User: The target is a dihydroorotase from Christiangramia, possibly a single domain of it, and the binder is a 75-residue minibinder.

Target sequence: MKKFCFVSMLLIFFISFSANAQNSFNDIKVGETLIIQDSEQYQYSHIDFPRPNFIIKTGGIADYKKLVGTRVVVTRIETEGEETRVSLKRKDGKKFFGSFALVSANLEKAITSGELKR

Starting design: DEEEIKDFKEQAKMFEDEAEYYKEENPGNPEKIKLVEEMEKLIREFKRLIEEGASEEELDKILKKMFEELKKVQN

In silico complex, binder last:
Amino acid sequence: MKKFCFVSMLLIFFISFSANAQNSFNDIKVGETLIIQDSEQYQYSHIDFPRPNFIIKTGGIADYKKLVGTRVVVTRIETEGEETRVSLKRKDGKKFFGSFALVSANLEKAITSGELKR
Amino acid sequence: DEEEIKDFKEQAKMFEDEAEYYKEENPGNPEKIKLVEEMEKLIREFKRLIEEGASEEELDKILKKMFEELKKVQN
Repeated sequence: MKKFCFVSMLLIFFISFSANAQNSFNDIKVGETLIIQDSEQYQYSHIDFPRPNFIIKTGGIADYKKLVGTRVVVTRIETEGEETRVSLKRKDGKKFFGSFALVSANLEKAITSGELKR
Repeated sequence: DEEEIKDFKEQAKMFEDEAEYYKEENPGNPEKIKLVEEMEKLIREFKRLIEEGASEEELDKILKKMFEELKKVQN
């Protein structure tokens, strides 16, 4: 009798867990808004911002902390194999570091690492 | 050295993405498209020089030209 109760509880847990796991990435489309989060590192690992030296050469300020909370819009989606890359522009129409309209990101890795939020 | 080559390739990709964006945003503007095409020529030369192992000085010269052309495209 106890083993039937255990199997039933495991089955319910498995179903809930599976539903949550499927919800993250398949329905992101061009025009979707995402939010840049704190990377907890000096630079971002999955969003391809310019390097500090490059930003400085262009007359920008290399301050990645100011990116936190910036709303971005997906402008292009490219799938290569199992990877999805997105192009992002700022929702406010400004350029990243005064120079670039777009940055690229690995969508799945940026969201799962916490660098981007839906 | 490998890290530097990777950085230059990433920079080339950023300029390629800008070029594509401005062409898509300006399909009926031949003056803007001509400016983007000039930037694309510089990007191709930059990528060629990376593959040939050109000096940092030579790469920086092309990169500065690419930035100047991007500014024209953005105006």

How does the binder sit?

Advisor: All structures and outcomes here are computed predictions, not measurements. The binder uses helices 1 and 3. Its Gln11, Met14, Phe15, Leu63, Phe67 and Leu70 cover a hydrophobic patch formed by the target's Pro50, Phe54 and Phe100. Its Glu18 and Tyr21 meet the target loop at Ala101 and Leu102, and salt bridges lie around the edges.

User: The first step is Leu63Ile. In helix 3, the leucine rests on target Phe54. What happens?

Advisor: The design is much less likely to bind, by the model, and has no reliable pose. Isoleucine branches right next to the backbone, which may fit poorly against Phe54.

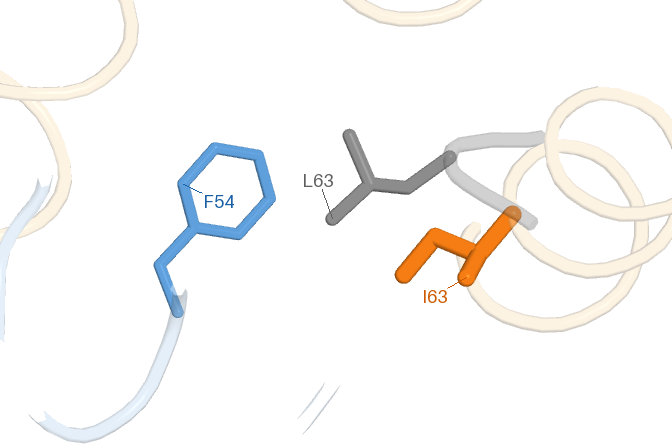
Leu63Ile overlaid on the earlier pose by target Phe54, with the old side chain gray, the new one orange and target residues blue. In every panel, a dashed line is a polar contact in that particular model; the description keeps to bonds found in a majority of the models.

User: What about Glu20Arg, in helix 1? The glutamate forms a salt bridge with target Arg76.

Advisor: Predicted affinity increases, making this the best design so far. Arg20 lies against target Arg76 and pairs with target Glu78. The new bridge and packing probably outweigh having two positive charges close together.

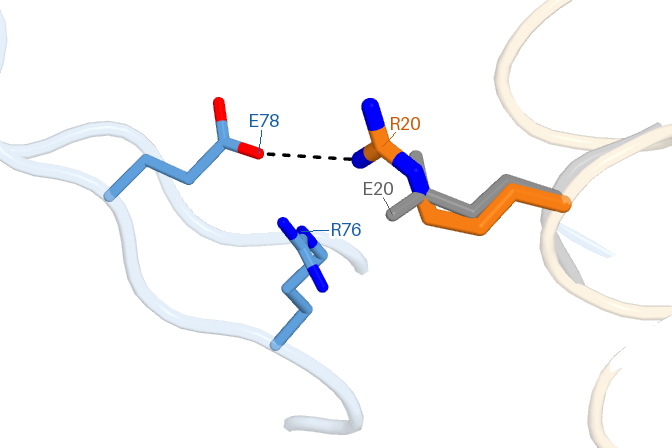
Glu20Arg with target Arg76 and Glu78.

User: Keeping Arg20, what does Lys64Tyr do? This helix 3 lysine has no consistent contact with the target.

Advisor: The modelled interaction is about the same, so Lys64 stays. The tyrosine only grazes target Lys57, while binder Gln11 loses its contact with target Phe54.

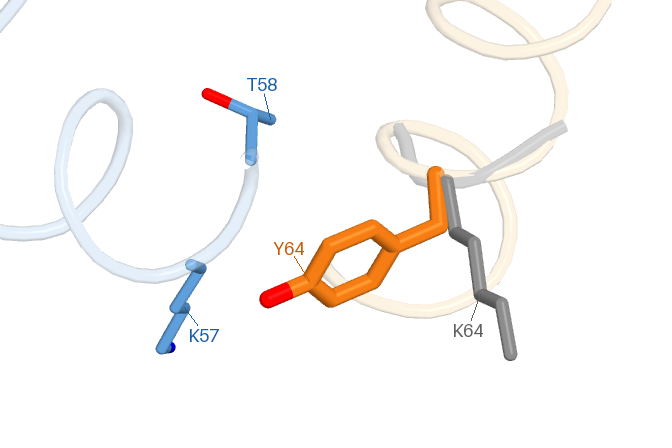
Lys64Tyr with target Lys57 and Thr58.

User: And Glu18Met? The glutamate, in helix 1, lies against target Phe100 and Ala101 and hydrogen-bonds to the backbone of Ala101 and Leu102.

Advisor: It is expected to hurt badly, and the model cannot place the binder with confidence. Methionine has no carboxylate to accept those hydrogen bonds, which likely anchor the helix to the loop.

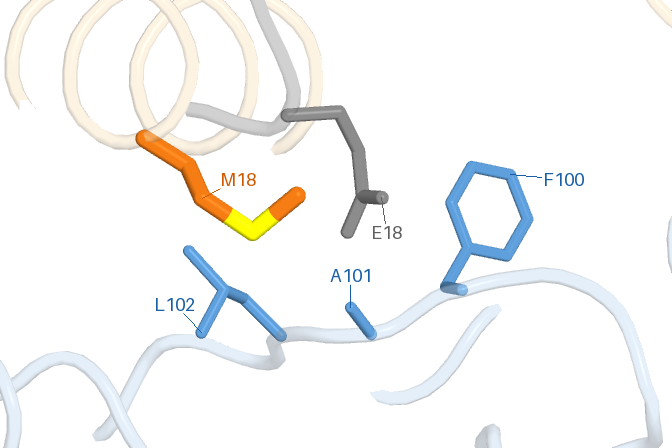
Glu18Met overlaid on the earlier pose, with target Phe100, Ala101 and Leu102.

User: Next door is Asp17Leu. The aspartate just brushes target Ser87, Leu102 and Ser104.

Advisor: This greatly underperforms in silico, with no dependable pose. Such light contacts don't explain so large a loss.

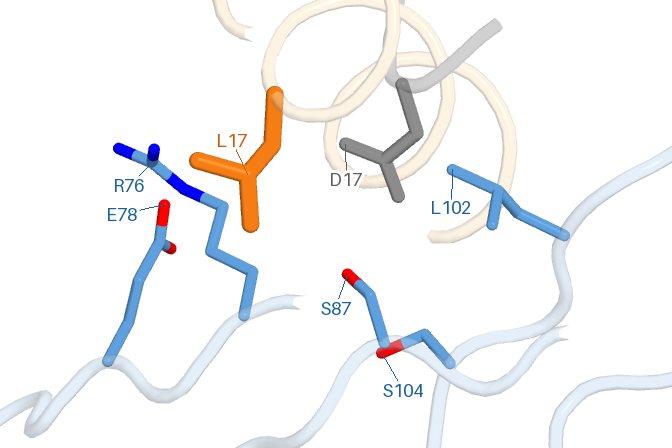
Asp17Leu overlaid on the earlier pose, with target Arg76, Glu78, Ser87, Leu102 and Ser104.

User: How does Leu63Phe fare, replacing the leucine on target Phe54?

Advisor: The modelled interaction gets stronger, and Phe63 joins Arg20 in the best design so far. The ring reaches target Lys57 and Thr58 as well as Phe54, and binder Phe8 now touches Phe54 too. A larger, flat side chain seems to cover this target helix more fully.

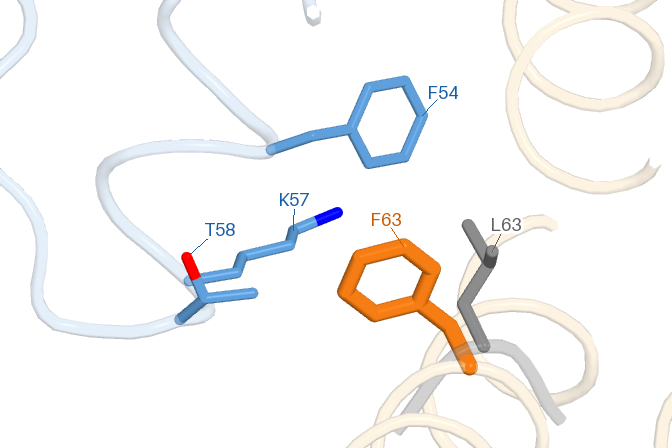
Leu63Phe with target Phe54, Lys57 and Thr58.

User: With Phe63 beside it, what does Lys64Tyr do? The lysine still has no lasting target contact.

Advisor: Predicted affinity hardly moves, and the mutation is left out. Tyr64 now packs against target Lys57, but this peripheral contact apparently adds little.

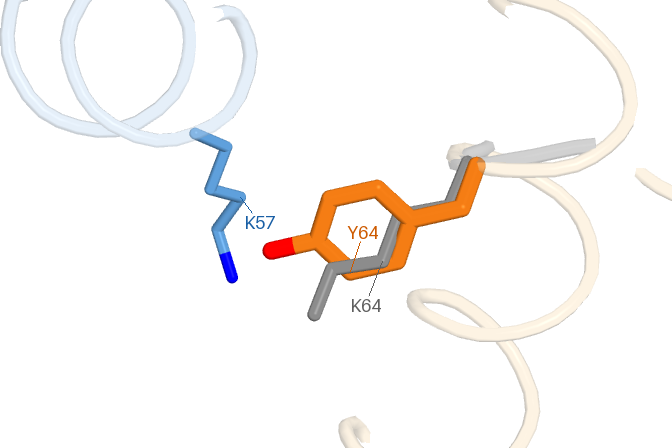
Lys64Tyr with target Lys57.

User: What about Tyr21His, in helix 1? The tyrosine leans on target Ala101 and Leu102.

Advisor: By the model, binding becomes far less likely, and no convincing pose emerges. The smaller, more polar histidine is probably a poor cover for those two nonpolar residues.

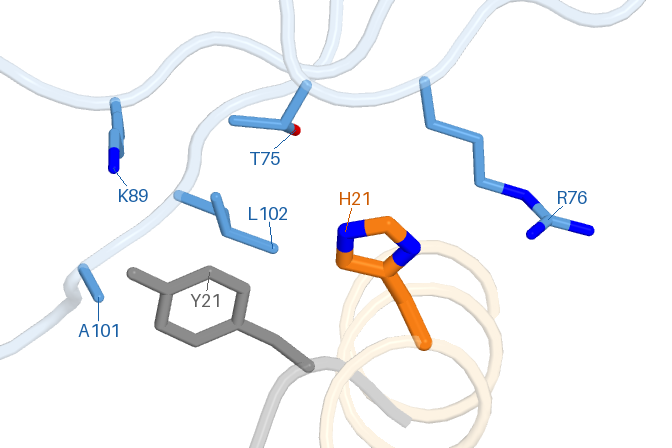
Tyr21His overlaid on the earlier pose, with target Thr75, Arg76, Lys89, Ala101 and Leu102.

User: And Asp17Leu on the design carrying Phe63? Here the aspartate skims target Leu102 and Ser104.

Advisor: It performs about equally in silico, so Asp17 stays. The leucine settles against target Leu102, Val103 and Ser104 for no clear gain. Its effect seems to depend on the rest of the binder.

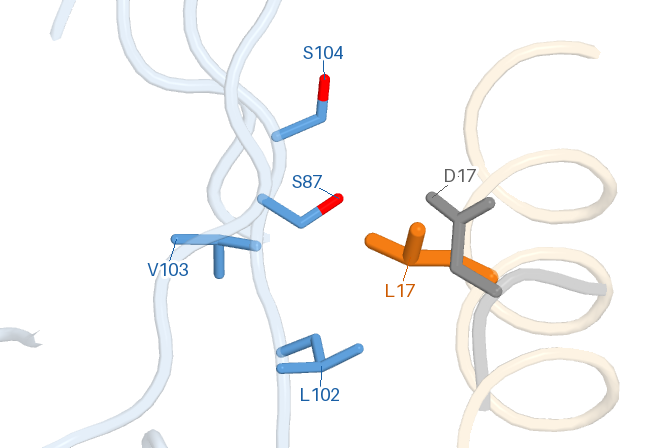
Asp17Leu with target Ser87, Leu102, Val103 and Ser104.

User: What does Phe67Gln do? In the current design, this helix 3 ring sits against target Thr58 and Ser99.

Advisor: Predicted affinity drops sharply, and the binder's placement becomes uncertain. A flexible, polar glutamine probably cannot fill the space the ring occupies.

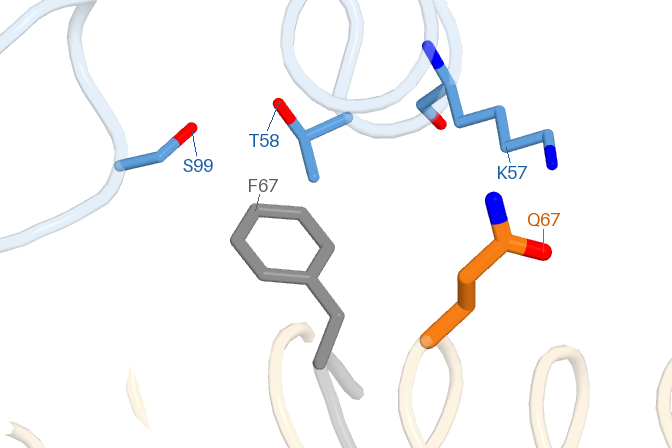
Phe67Gln overlaid on the earlier pose, with target Lys57, Thr58 and Ser99.

User: How about Glu10His, in helix 1? The glutamate makes only glancing contact with target Arg51.

Advisor: It is expected neither to help nor to hurt, and Glu10 remains. The histidine touches target Asp48 and Arg51 and hydrogen-bonds to the backbone of Phe49. Those gains may just offset losing a negative charge near Arg51.

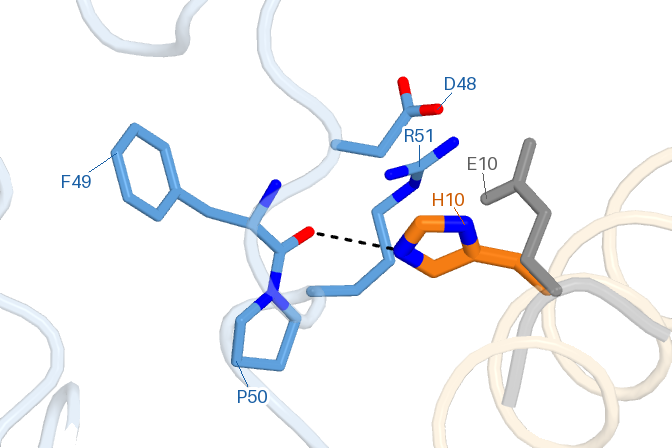
Glu10His with target Asp48, Phe49, Pro50 and Arg51.

User: And Glu18His? This is the glutamate that touches target Phe100 and Ala101 and bonds to the backbone of Ala101 and Leu102.

Advisor: The modelled interaction gets much weaker, with no trustworthy pose. Histidine can form hydrogen bonds, yet it does as poorly as methionine. That suggests the loop needs the reach and paired acceptor oxygens of glutamate.

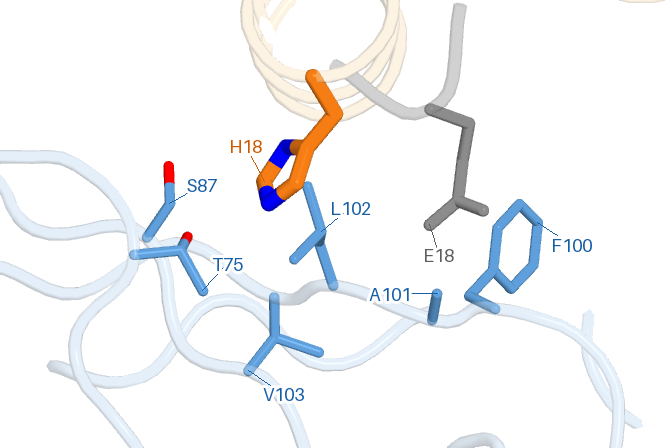
Glu18His overlaid on the earlier pose, with target Thr75, Ser87 and Phe100 through Val103.

User: What follows from Phe63Val? The ring spans target Phe54, Lys57 and Thr58.

Advisor: The variant underperforms by a wide margin in silico, and the model settles on no firm arrangement. Valine is short and, like isoleucine, branches next to the backbone. Leucine and phenylalanine branch farther out, which may be what this site needs.

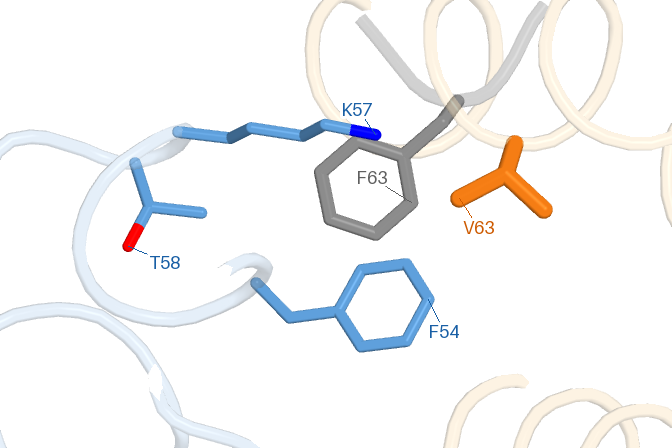
Phe63Val with target Phe54, Lys57 and Thr58.

User: What about Met14Ile, in helix 1? The methionine contacts target Pro50 and Phe100.

Advisor: This design is more likely to bind, by the model, so the best design so far now carries Ile14, Arg20 and Phe63. Isoleucine touches the same two target residues, so the contacts alone don't explain the gain. Perhaps its stiffer side chain fits more snugly.

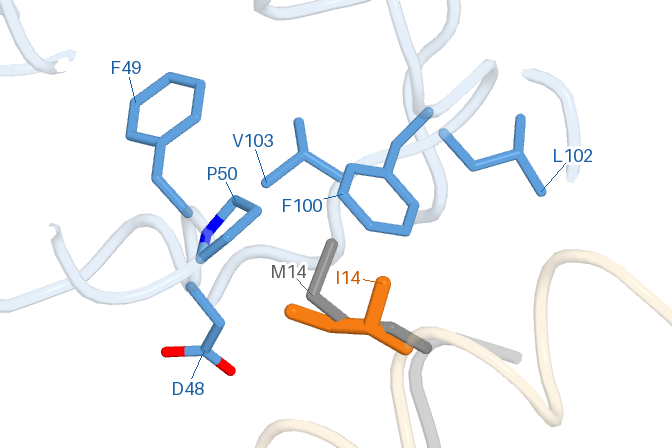
Met14Ile with target Asp48, Phe49, Pro50, Phe100, Leu102 and Val103.

User: From there, what does Phe8Tyr do? This helix 1 ring meets target Phe54.

Advisor: Predicted affinity is essentially unchanged, and Phe8 is kept. Tyrosine holds the same contact, while binder Asp60 gains packing against target Lys57. The ring probably does the work, with or without a hydroxyl.

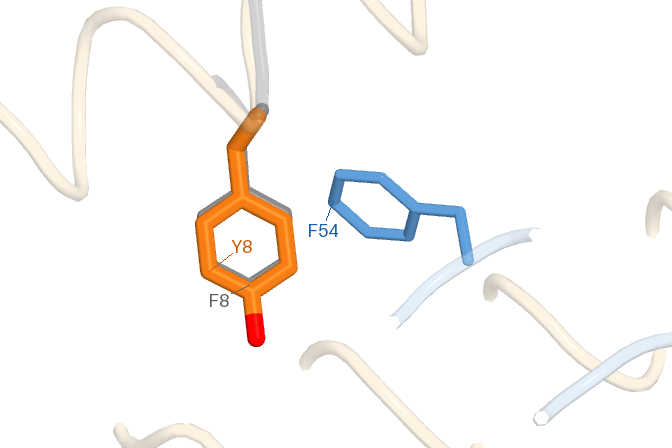
Phe8Tyr with target Phe54.

User: And Asp17Leu with Ile14 in place? The aspartate still lightly touches target Leu102 and Ser104.

Advisor: Here it is expected to hurt severely, leaving the pose unresolved. The contacts don't reveal why leucine is tolerated in one background and costly in two.

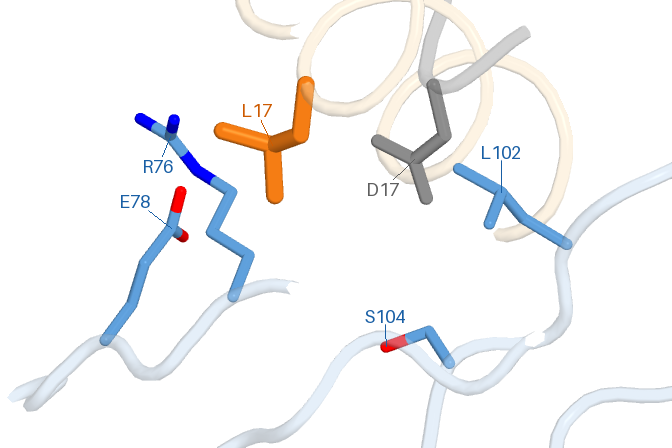
Asp17Leu overlaid on the earlier pose, with target Arg76, Glu78, Leu102 and Ser104.

User: How does Gln11Ile fare? The glutamine, in helix 1, lies against target Phe54.

Advisor: The modelled interaction holds about level, so Gln11 stays. Isoleucine also rests on Phe54, suggesting that either side chain supplies enough surface there.

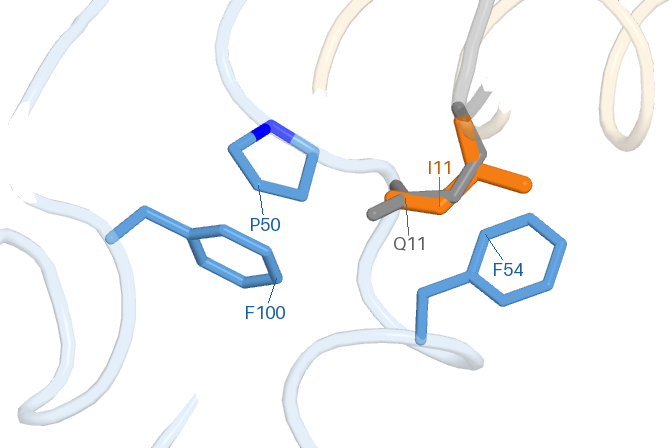
Gln11Ile with target Pro50, Phe54 and Phe100.

User: What about Phe67Met, replacing the ring against target Thr58 and Ser99?

Advisor: Predicted affinity decreases steeply, and no credible pose is found. Methionine is hydrophobic but fares as badly as glutamine, so the ring's size and shape probably matter.

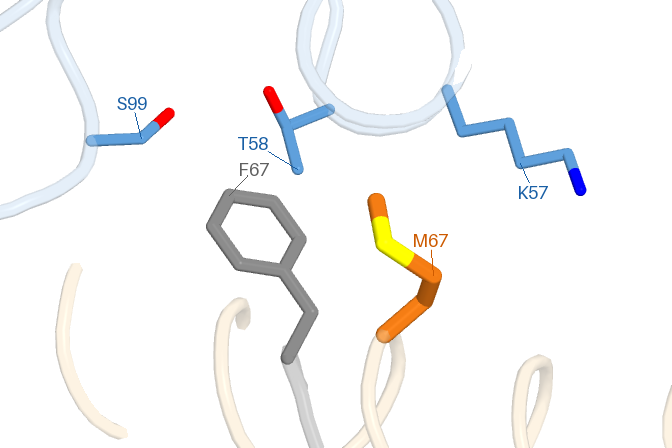
Phe67Met overlaid on the earlier pose, with target Lys57, Thr58 and Ser99.

User: Which design is best overall?

Advisor: The one with Met14Ile/Glu20Arg/Leu63Phe. It far outperforms the starting design in silico, and its interface is predicted with confidence.

Final design: DEEEIKDFKEQAKIFEDEARYYKEENPGNPEKIKLVEEMEKLIREFKRLIEEGASEEELDKIFKKMFEELKKVQN

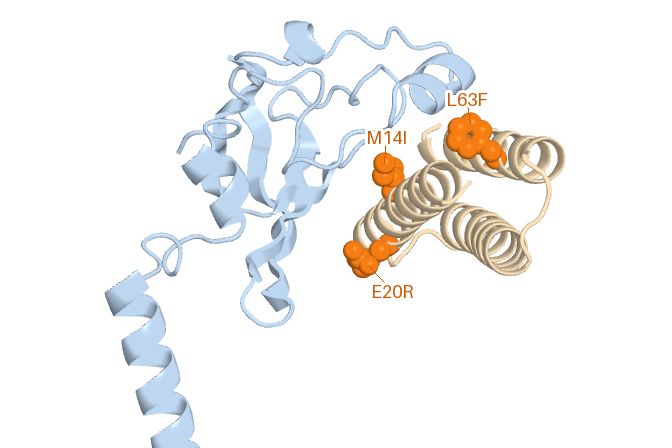
The whole final complex, with the target pale blue, the binder pale orange and the side chains that differ from the start as orange spheres.

User: So what does this target want from a binder?

Advisor: The predictions favor close, well-shaped packing over its nonpolar surface. That means phenylalanine at binder position 63 against target Phe54, Lys57 and Thr58, another at 67 against Thr58 and Ser99, and isoleucine at 14 against Pro50 and Phe100. At the target's Ala101 and Leu102, they favor binder Glu18 bonding to the backbone and Tyr21 covering the side chains. At the edge, they prefer arginine at binder position 20, paired with target Glu78. Binder Asp7, Glu10, Glu24 and Asp60 also form salt bridges with basic target residues, though their individual worth is not established.

The predictions argue against isoleucine or valine at binder position 63, glutamine or methionine at 67, methionine or histidine at 18, and histidine at 21. Leucine at 17 is a risk with no predicted reward. Positions 8, 10, 11 and 64 tolerate the mutations tried, but extra contacts alone do not reliably raise predicted affinity.